User: The target is a HIRAN domain-containing protein from an Alphaproteobacteria bacterium: MPLDSAILTRVTHLRISDRLYPIDSYEQASVMFRAALGAWDGPLDAVVDAALCDADGHELGYVSRSGHCWIGRRAASHGICVYAPET

The starting design is a 92-residue minibinder: DKTRLEYTIQVLERFIKQLQKAVESSSGSGSKELIALLKQAKDLFQQIKAIHKRRRAADDDDDDDDIRKLIDLIFALLQALFKIRRILRASQ

Co-folded model of the target and the binder:
């Protein structure tokens, strides 16, 4: 199901480690999270979650470690993938 | 893993080169903002490479301060690069 424009305009930030970073696209969020994973030299299971947020830090979605961007809660089985990186 | 960081550095370098070529080829090129953002991106990239080279050459303990610095520099670099791309797309 396509996302309506109201949801798309609410996602404006990426949250990593309780810090908010402005983004202008899901691609940017995906690239930023994947680059952070590339820089970390510890076990990847210690890496905090990447959330897609509004300006107040309210979580609307998340970025997976493969770089896919999802709208919906991480635990939900019915999230909507809004960005998939090229292979 | 240092292999992951080396790959990330290569991807960042390619992105910088692509955007530099795009800025040079744009008929609207010469914007003070685009030139400044490219200079900032190149400076940030050099700082990232300097940290990586130092860590490869020295037998340093894993330093959380170095990892945090790398992530901060990478995020600043990516925000500059995506801003360059946004400006180029808006001017075309």
């Amino acid at each position: 199901m396509p996302l309506d424009s109201a949801i798309l305009t609410r996602v404006t930030h990426l949250r990593i480690s309780d810090r908010l970073y402005p983004i202008d696209s899901y691609e940017q969020a995906s690239v930023m999270f994947r680059a952070a994973l590339g820089a970390w030299d510890g076990p990847l299971d210690a890496v905090v979650d990447a959330a897609l947020c509004d300006a107040d830090g309210h979580e609307l979605g998340y970025v997976s470690r493969s770089g896919h961007c999802w709208i919906g809660r991480r635990a939900a089985s019915h999230g909507i993938c809004v960005y998939a990186p090229e292979t | 893993d240092k292999t992951r960081l080396e790959y990330t550095i290569q991807v960042l370098e390619r992105f910088i080169k692509q955007l530099q070529k795009a800025v040079e080829s744009s008929s609207g090129s010469g914007s003070k903002e685009l030139i400044a953002l490219l200079k900032q991106a190149k400076d940030l990239f050099q700082q990232i490479k300097a940290i990586h080279k130092r860590r490869r050459a020295a037998d340093d303990d894993d330093d959380d301060d170095d990892i945090r610095k790398l992530i901060d520099l990478i995020f600043a670099l990516l925000q500059a690069l995506f801003k360059i791309r946004r400006i180029l797309r808006a001017s075309q």

Where do they meet?

Reply: The binder's first and third helices lie against the target's helical stretch from Glu27 to Ala39, the strand residues around Tyr21, and loops carrying Asp24 and Trp40. All structures and binding changes here are computed, not measured. Each variant is compared with the template, the best design so far.

User: What do R4L, D62E and F75K do?

Reply: Binder Arg4 hydrogen-bonds to the backbone of target Leu37 and Trp40, binder Asp62 lies near target Asp41, and binder Phe75 covers target Ile16, Tyr21, Met32 and Ala36. The variant is predicted to bind far more weakly. The binder repositions, with its Leu4 against target Tyr21, Gln28 and Met32, and its Lys75 pairing with target Glu27. Lost hydrogen bonds and a charge unsuited to a hydrophobic patch could both contribute.

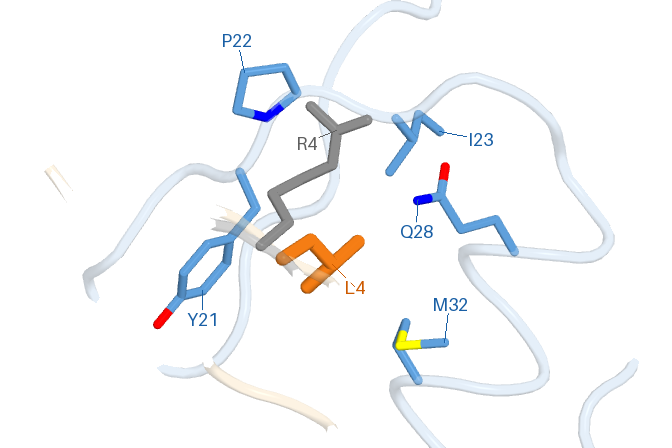
R4L in overlaid designs near target Tyr21, Gln28 and Met32, with the old side chain gray, the new orange and target residues blue. Each close-up shows one of several predicted models, with close polar atoms joined by dashes; some don't hold up in repeat predictions, and the text doesn't count them.

User: And R4V with F82Y?

Reply: Besides Arg4, this replaces binder Phe82, which rests on target Glu27, Gln28 and Val31. The pair is computed to be strongly unfavorable. No reliable binding arrangement emerges, so neither mutation can be singled out.

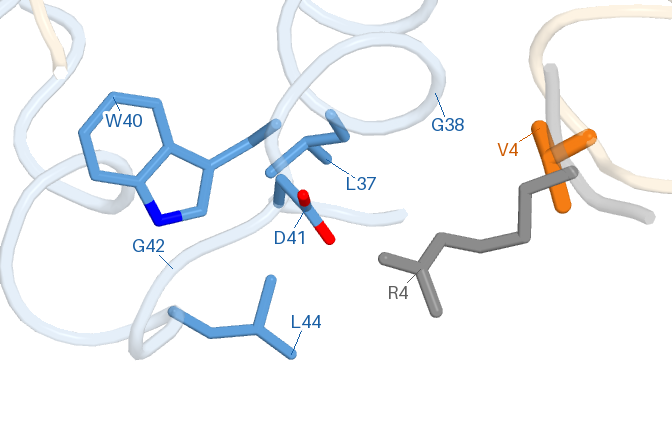
R4V beside target Leu37, Trp40 and Leu44.

User: What about D1T and F82A?

Reply: Binder Asp1 only grazes target Gly38, Trp40 and Asp41, while Phe82 supplies the ring over target Val31. Predicted binding is much weaker, and the binder's placement becomes uncertain. With Asp1 so peripheral, losing the ring is the likelier cause.

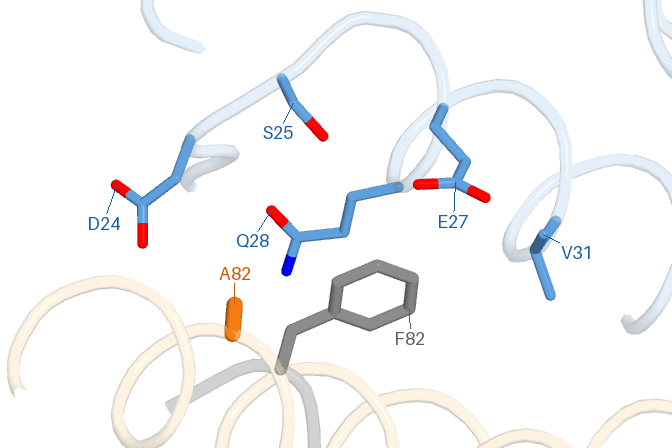
F82A beside target Glu27, Gln28 and Val31.

User: How do L70D and F82T fare?

Reply: Binder Leu70 brushes target Ala39, and Phe82 covers the same patch as before. This is computed to be very unfavorable, with no dependable docking. Both mutations trade a hydrophobic side chain for a smaller, polar one, plausibly costing packing.

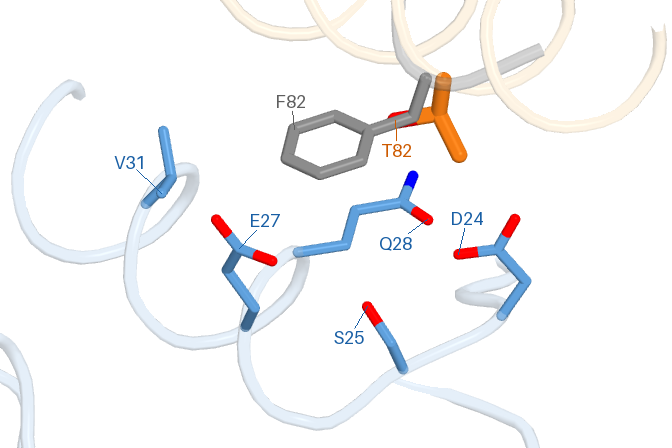
F82T overlaid on the template, near target Glu27, Gln28 and Val31.

User: What happens with D62A and F75I?

Reply: Binder Asp62 sits near the like-charged target Asp41, and binder Phe75 spans the patch around target Tyr21. The variant is predicted to bind more tightly and becomes the template. Its Ile75 still packs on target Tyr21 and Met32, Ala62 makes no lasting contact, and Arg4 gains a hydrogen bond to target Gly42's backbone. Less repulsion or an easier fit could explain the gain.

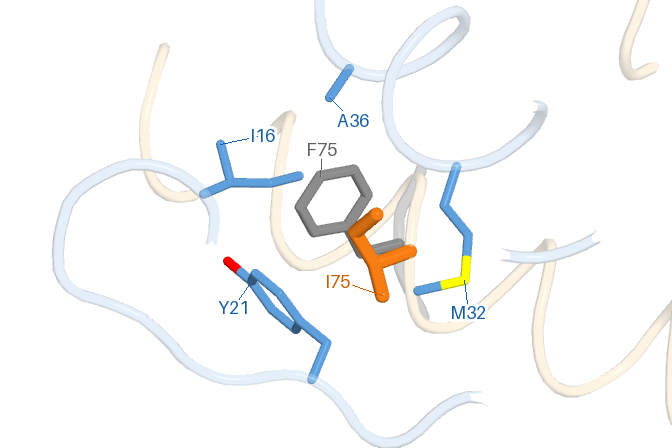
F75I beside target Ile16, Tyr21, Met32 and Ala36.

User: And R4Y with R55H?

Reply: Binder Arg4 now bonds to the backbone of target Trp40 and Gly42, and binder Arg55 forms a salt bridge with target Asp41. Weaker binding is predicted. Tyr4 merely leans on target Gly38, and His55 loses contact, suggesting that neither ring replaces arginine's long reach and hydrogen-bond donors.

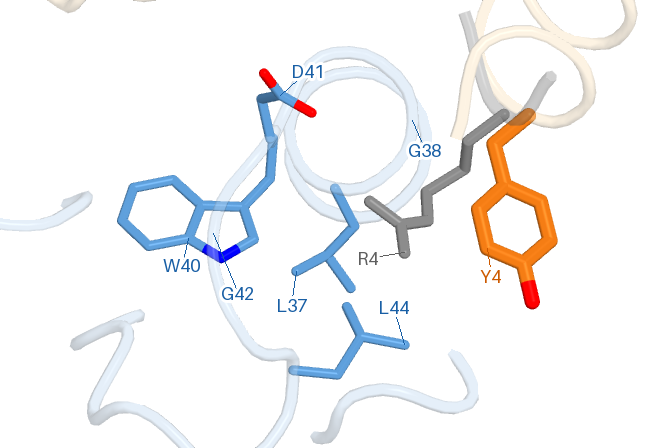
R4Y beside target Gly38, Trp40 and Gly42.

User: What about R4I, I75V and F82L?

Reply: These replace the binder's contacts with the target's Trp40 loop, Tyr21 and Met32, and the Val31 patch, respectively. Together they are computed to be strongly unfavorable. No trustworthy complex results, so the contacts cannot assign blame.

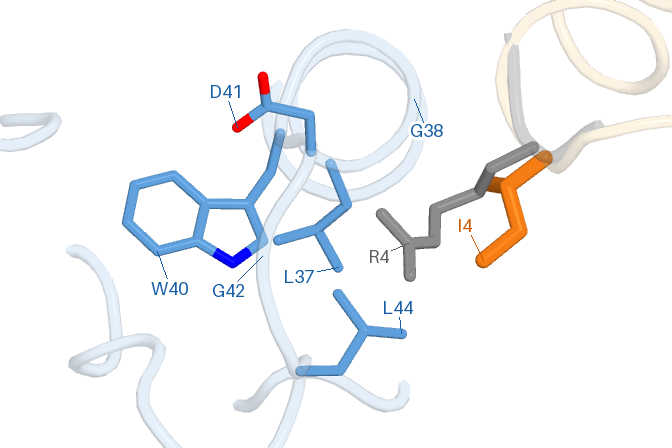
R4I overlaid on the template, near target Trp40, Gly42 and Leu44.

User: How do D72A and I75M compare?

Reply: Binder Asp72 pairs with target Arg19 and hydrogen-bonds to target Tyr21, which binder Ile75 also touches. Predicted binding is essentially unchanged, so the template stays. Ala72 loses both interactions, while Met75 packs on target Tyr21, Met32 and Ala36. Either those polar contacts matter little or the added packing offsets them.

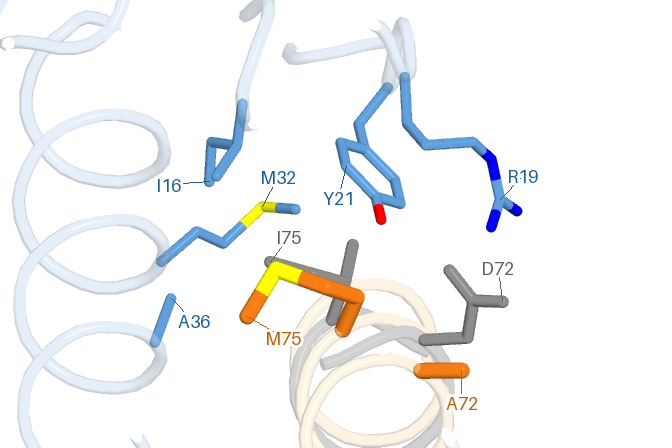
I75M and D72A beside target Arg19, Tyr21, Met32 and Ala36.

User: And I71M with R85H?

Reply: Binder Ile71 packs on target Ala36, and binder Arg85 pairs with target Glu27. The variant is predicted to bind more weakly. Met71 only skims the surrounding target residues, and His85 loses the salt bridge. Either looser packing or the missing charge might be responsible.

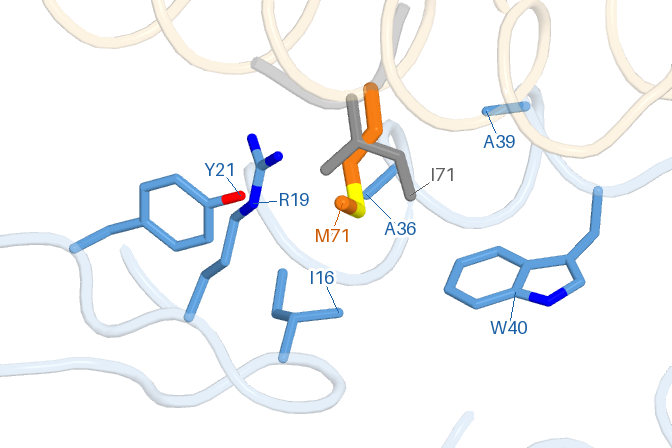
I71M beside target Ile16, Tyr21, Ala36 and Trp40.

User: What do T8V, I67N and R68Q do?

Reply: Binder Thr8 rests on target Ala35, binder Ile67 grazes target Ala39 and Asp41, and binder Arg68 sits near the like-charged target Arg19. The set is computed to be neutral and is not kept. Val8 and Asn67 make much the same contacts, while Gln68 packs on target Arg19 and hydrogen-bonds to target Tyr21. That seemingly favorable chemistry brings no net gain here.

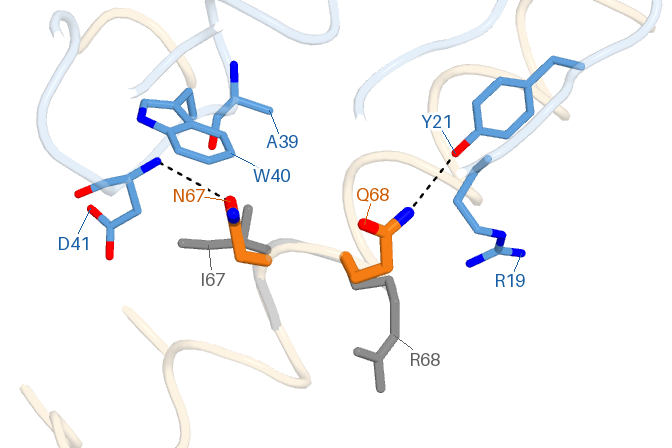
R68Q and I67N beside target Arg19, Tyr21, Ala39 and Asp41.

User: What about T8N, R68E and I74N?

Reply: Binder Thr8 and Ile74 both pack on target Ala35, and binder Arg68 neighbors target Arg19. Much weaker binding is predicted. Both asparagines still touch target Ala35, but Glu68 finds no stable partner. Burying polar amides against a methyl group is a likely cost.

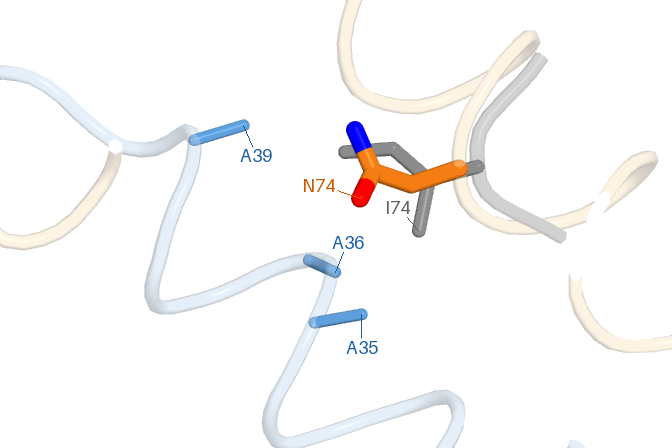
I74N beside target Ala35, Ala36 and Ala39.

User: And L5S, I75V and R86H?

Reply: Binder Leu5 touches target Gly38, Ile75 contacts target Tyr21 and Met32, and Arg86 pairs with target Asp24. Predicted binding barely moves, and the template stays. Ser5 hardly reaches the target and His86 loses the salt bridge, but Val75 keeps both partners. Valine's tolerance here points to R4I or F82L in the earlier I75V variant.

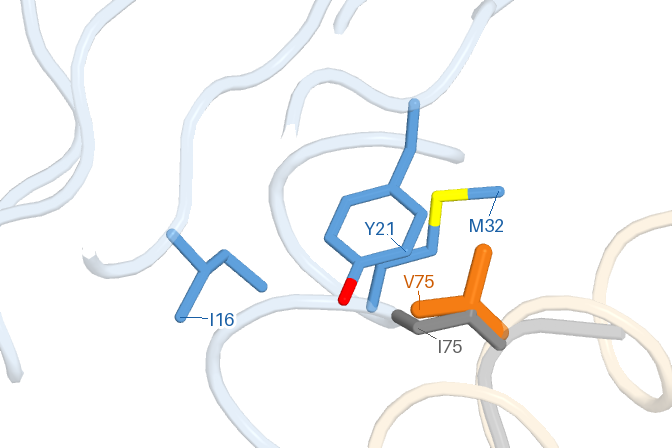
I75V beside target Ile16, Tyr21 and Met32.

User: How do T8V and K32P fare?

Reply: Binder Thr8 lies on target Ala35, while binder Lys32, in the second helix, has no lasting target contact. The pair is computed to make little difference and is dropped. Val8, shaped like threonine, keeps the packing, and Pro32 stays off the interface.

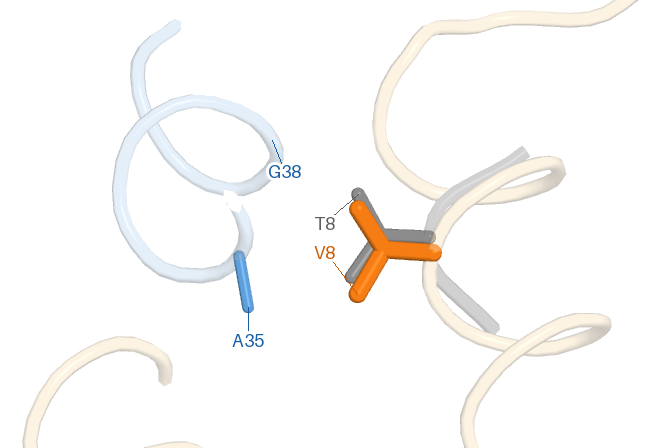
T8V beside target Ala35 and Gly38.

User: What happens with D61R, R68Q and I75A?

Reply: Binder Asp61 is a loop residue without a stable partner, Arg68 lies near target Arg19, and Ile75 packs on target Tyr21 and Met32. Tighter binding is predicted, making this the template. Gln68 hydrogen-bonds to target Tyr21, Ala75 packs on that ring, and Arg61 stays free. Binder Arg4, Thr8 and Arg55 gain backbone hydrogen bonds to target Leu37, Ala35 and Ala39, respectively, though Arg55 loses its salt bridge. Alanine may let the helices settle closer, but no mutation is isolated.

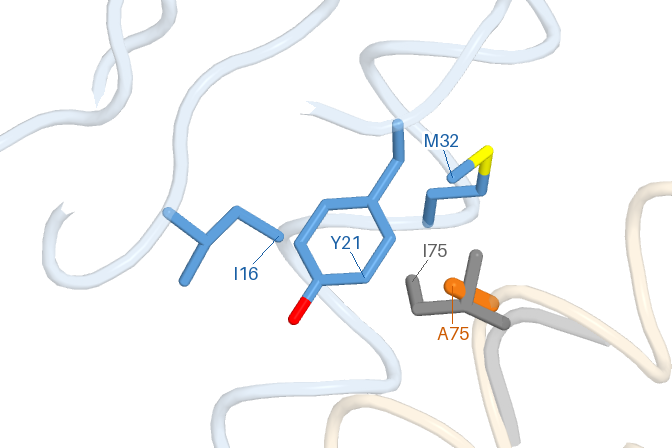
I75A beside target Ile16, Tyr21 and Met32.

User: And A62L, Q79M and F82T?

Reply: Binder Ala62 grazes target Asp41, Gln79 hydrogen-bonds to target Pro22's backbone, and Phe82 covers the target's Val31 patch. The variant is predicted to bind far more weakly, with no convincing placement. Losing Phe82 is again suspect, although methionine also cannot replace glutamine's hydrogen bond.

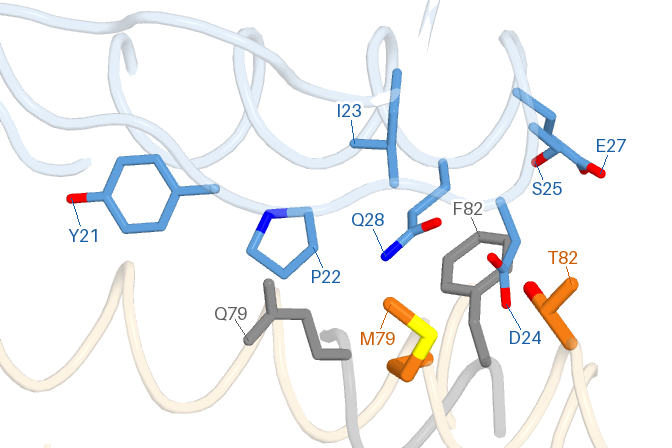
Q79M and F82T beside target Pro22, Glu27 and Gln28.

User: What about L5F and I67A?

Reply: Binder Leu5 touches target Gly38, and binder Ile67 now packs on target Ala39 and Trp40. The pair is computed to be unfavorable. Phe5 contacts target Gly38 and Ala39, Ala67 barely reaches the target, and binder Thr8 loses its hydrogen bond. Added bulk or lost packing may unsettle this end of the interface.

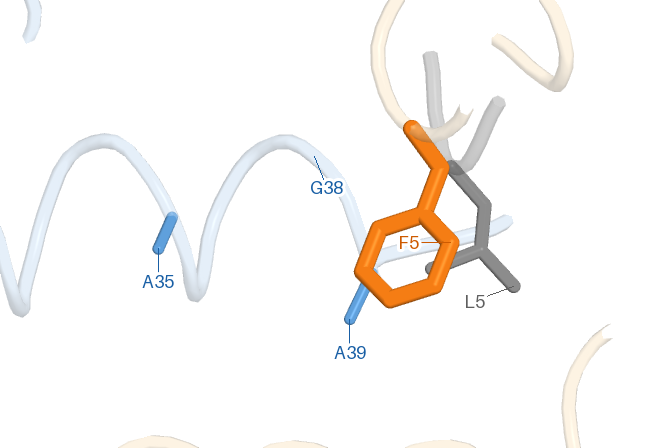
L5F beside target Ala35, Gly38 and Ala39.

User: And Q18E with I67N?

Reply: Binder Gln18 has no stable partner, while Ile67 lies against target Ala39 and Trp40. Predicted binding weakens. Glu18 remains free, Asn67 only brushes the target, and binder Thr8 and Arg55 lose their backbone hydrogen bonds. I67N appeared in a neutral variant when Ile67 barely made contact, so it may cost more now that there is packing to lose.

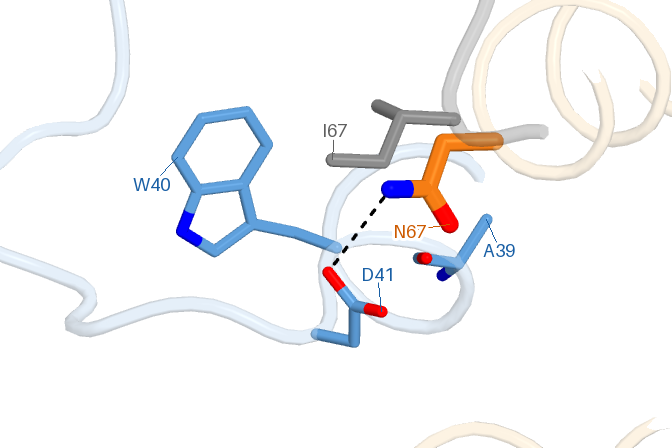
I67N beside target Ala39, Trp40 and Asp41.

User: Which design is best overall?

Reply: The template carrying D61R, D62A, R68Q and F75A, predicted to bind far more tightly than the start: DKTRLEYTIQVLERFIKQLQKAVESSSGSGSKELIALLKQAKDLFQQIKAIHKRRRAADDRADDDDIQKLIDLIAALLQALFKIRRILRASQ

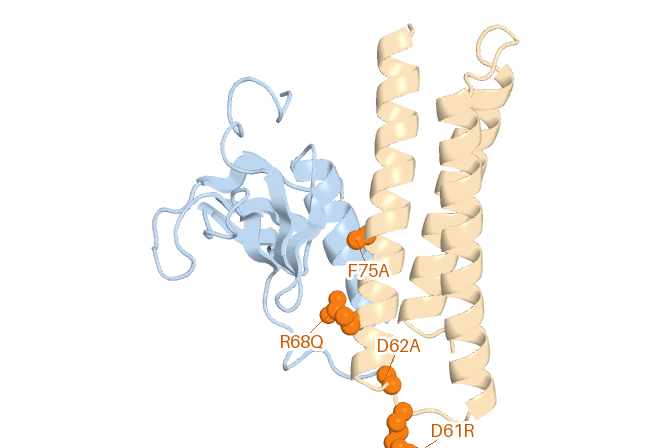
The final complex, with the target pale blue, the binder pale orange and side chains differing from the start as orange spheres.

User: What does this target want from a binder?

Reply: The predictions favor keeping binder Arg4, which donates hydrogen bonds to the target backbone around Trp40, and Phe82, which covers target Val31. Every variant replacing either is computed to be unfavorable, though always alongside other mutations.

Between them, the predictions favor hydrophobic side chains at binder positions 67, 70, 71, 74 and 78, facing the target's alanine-rich helix and Trp40. Position 75 accepts several nonpolar residues, with alanine in the best design. Around the edge, that design has binder Gln68 bonding to target Tyr21, Gln79 to target Pro22, and Arg85 pairing with target Glu27. The salt bridges from binder Asp72 and Arg86 appear more expendable.

The predictions argue against polar or charged replacements in the hydrophobic center and, more tentatively, against like charges near target Arg19 and Asp41.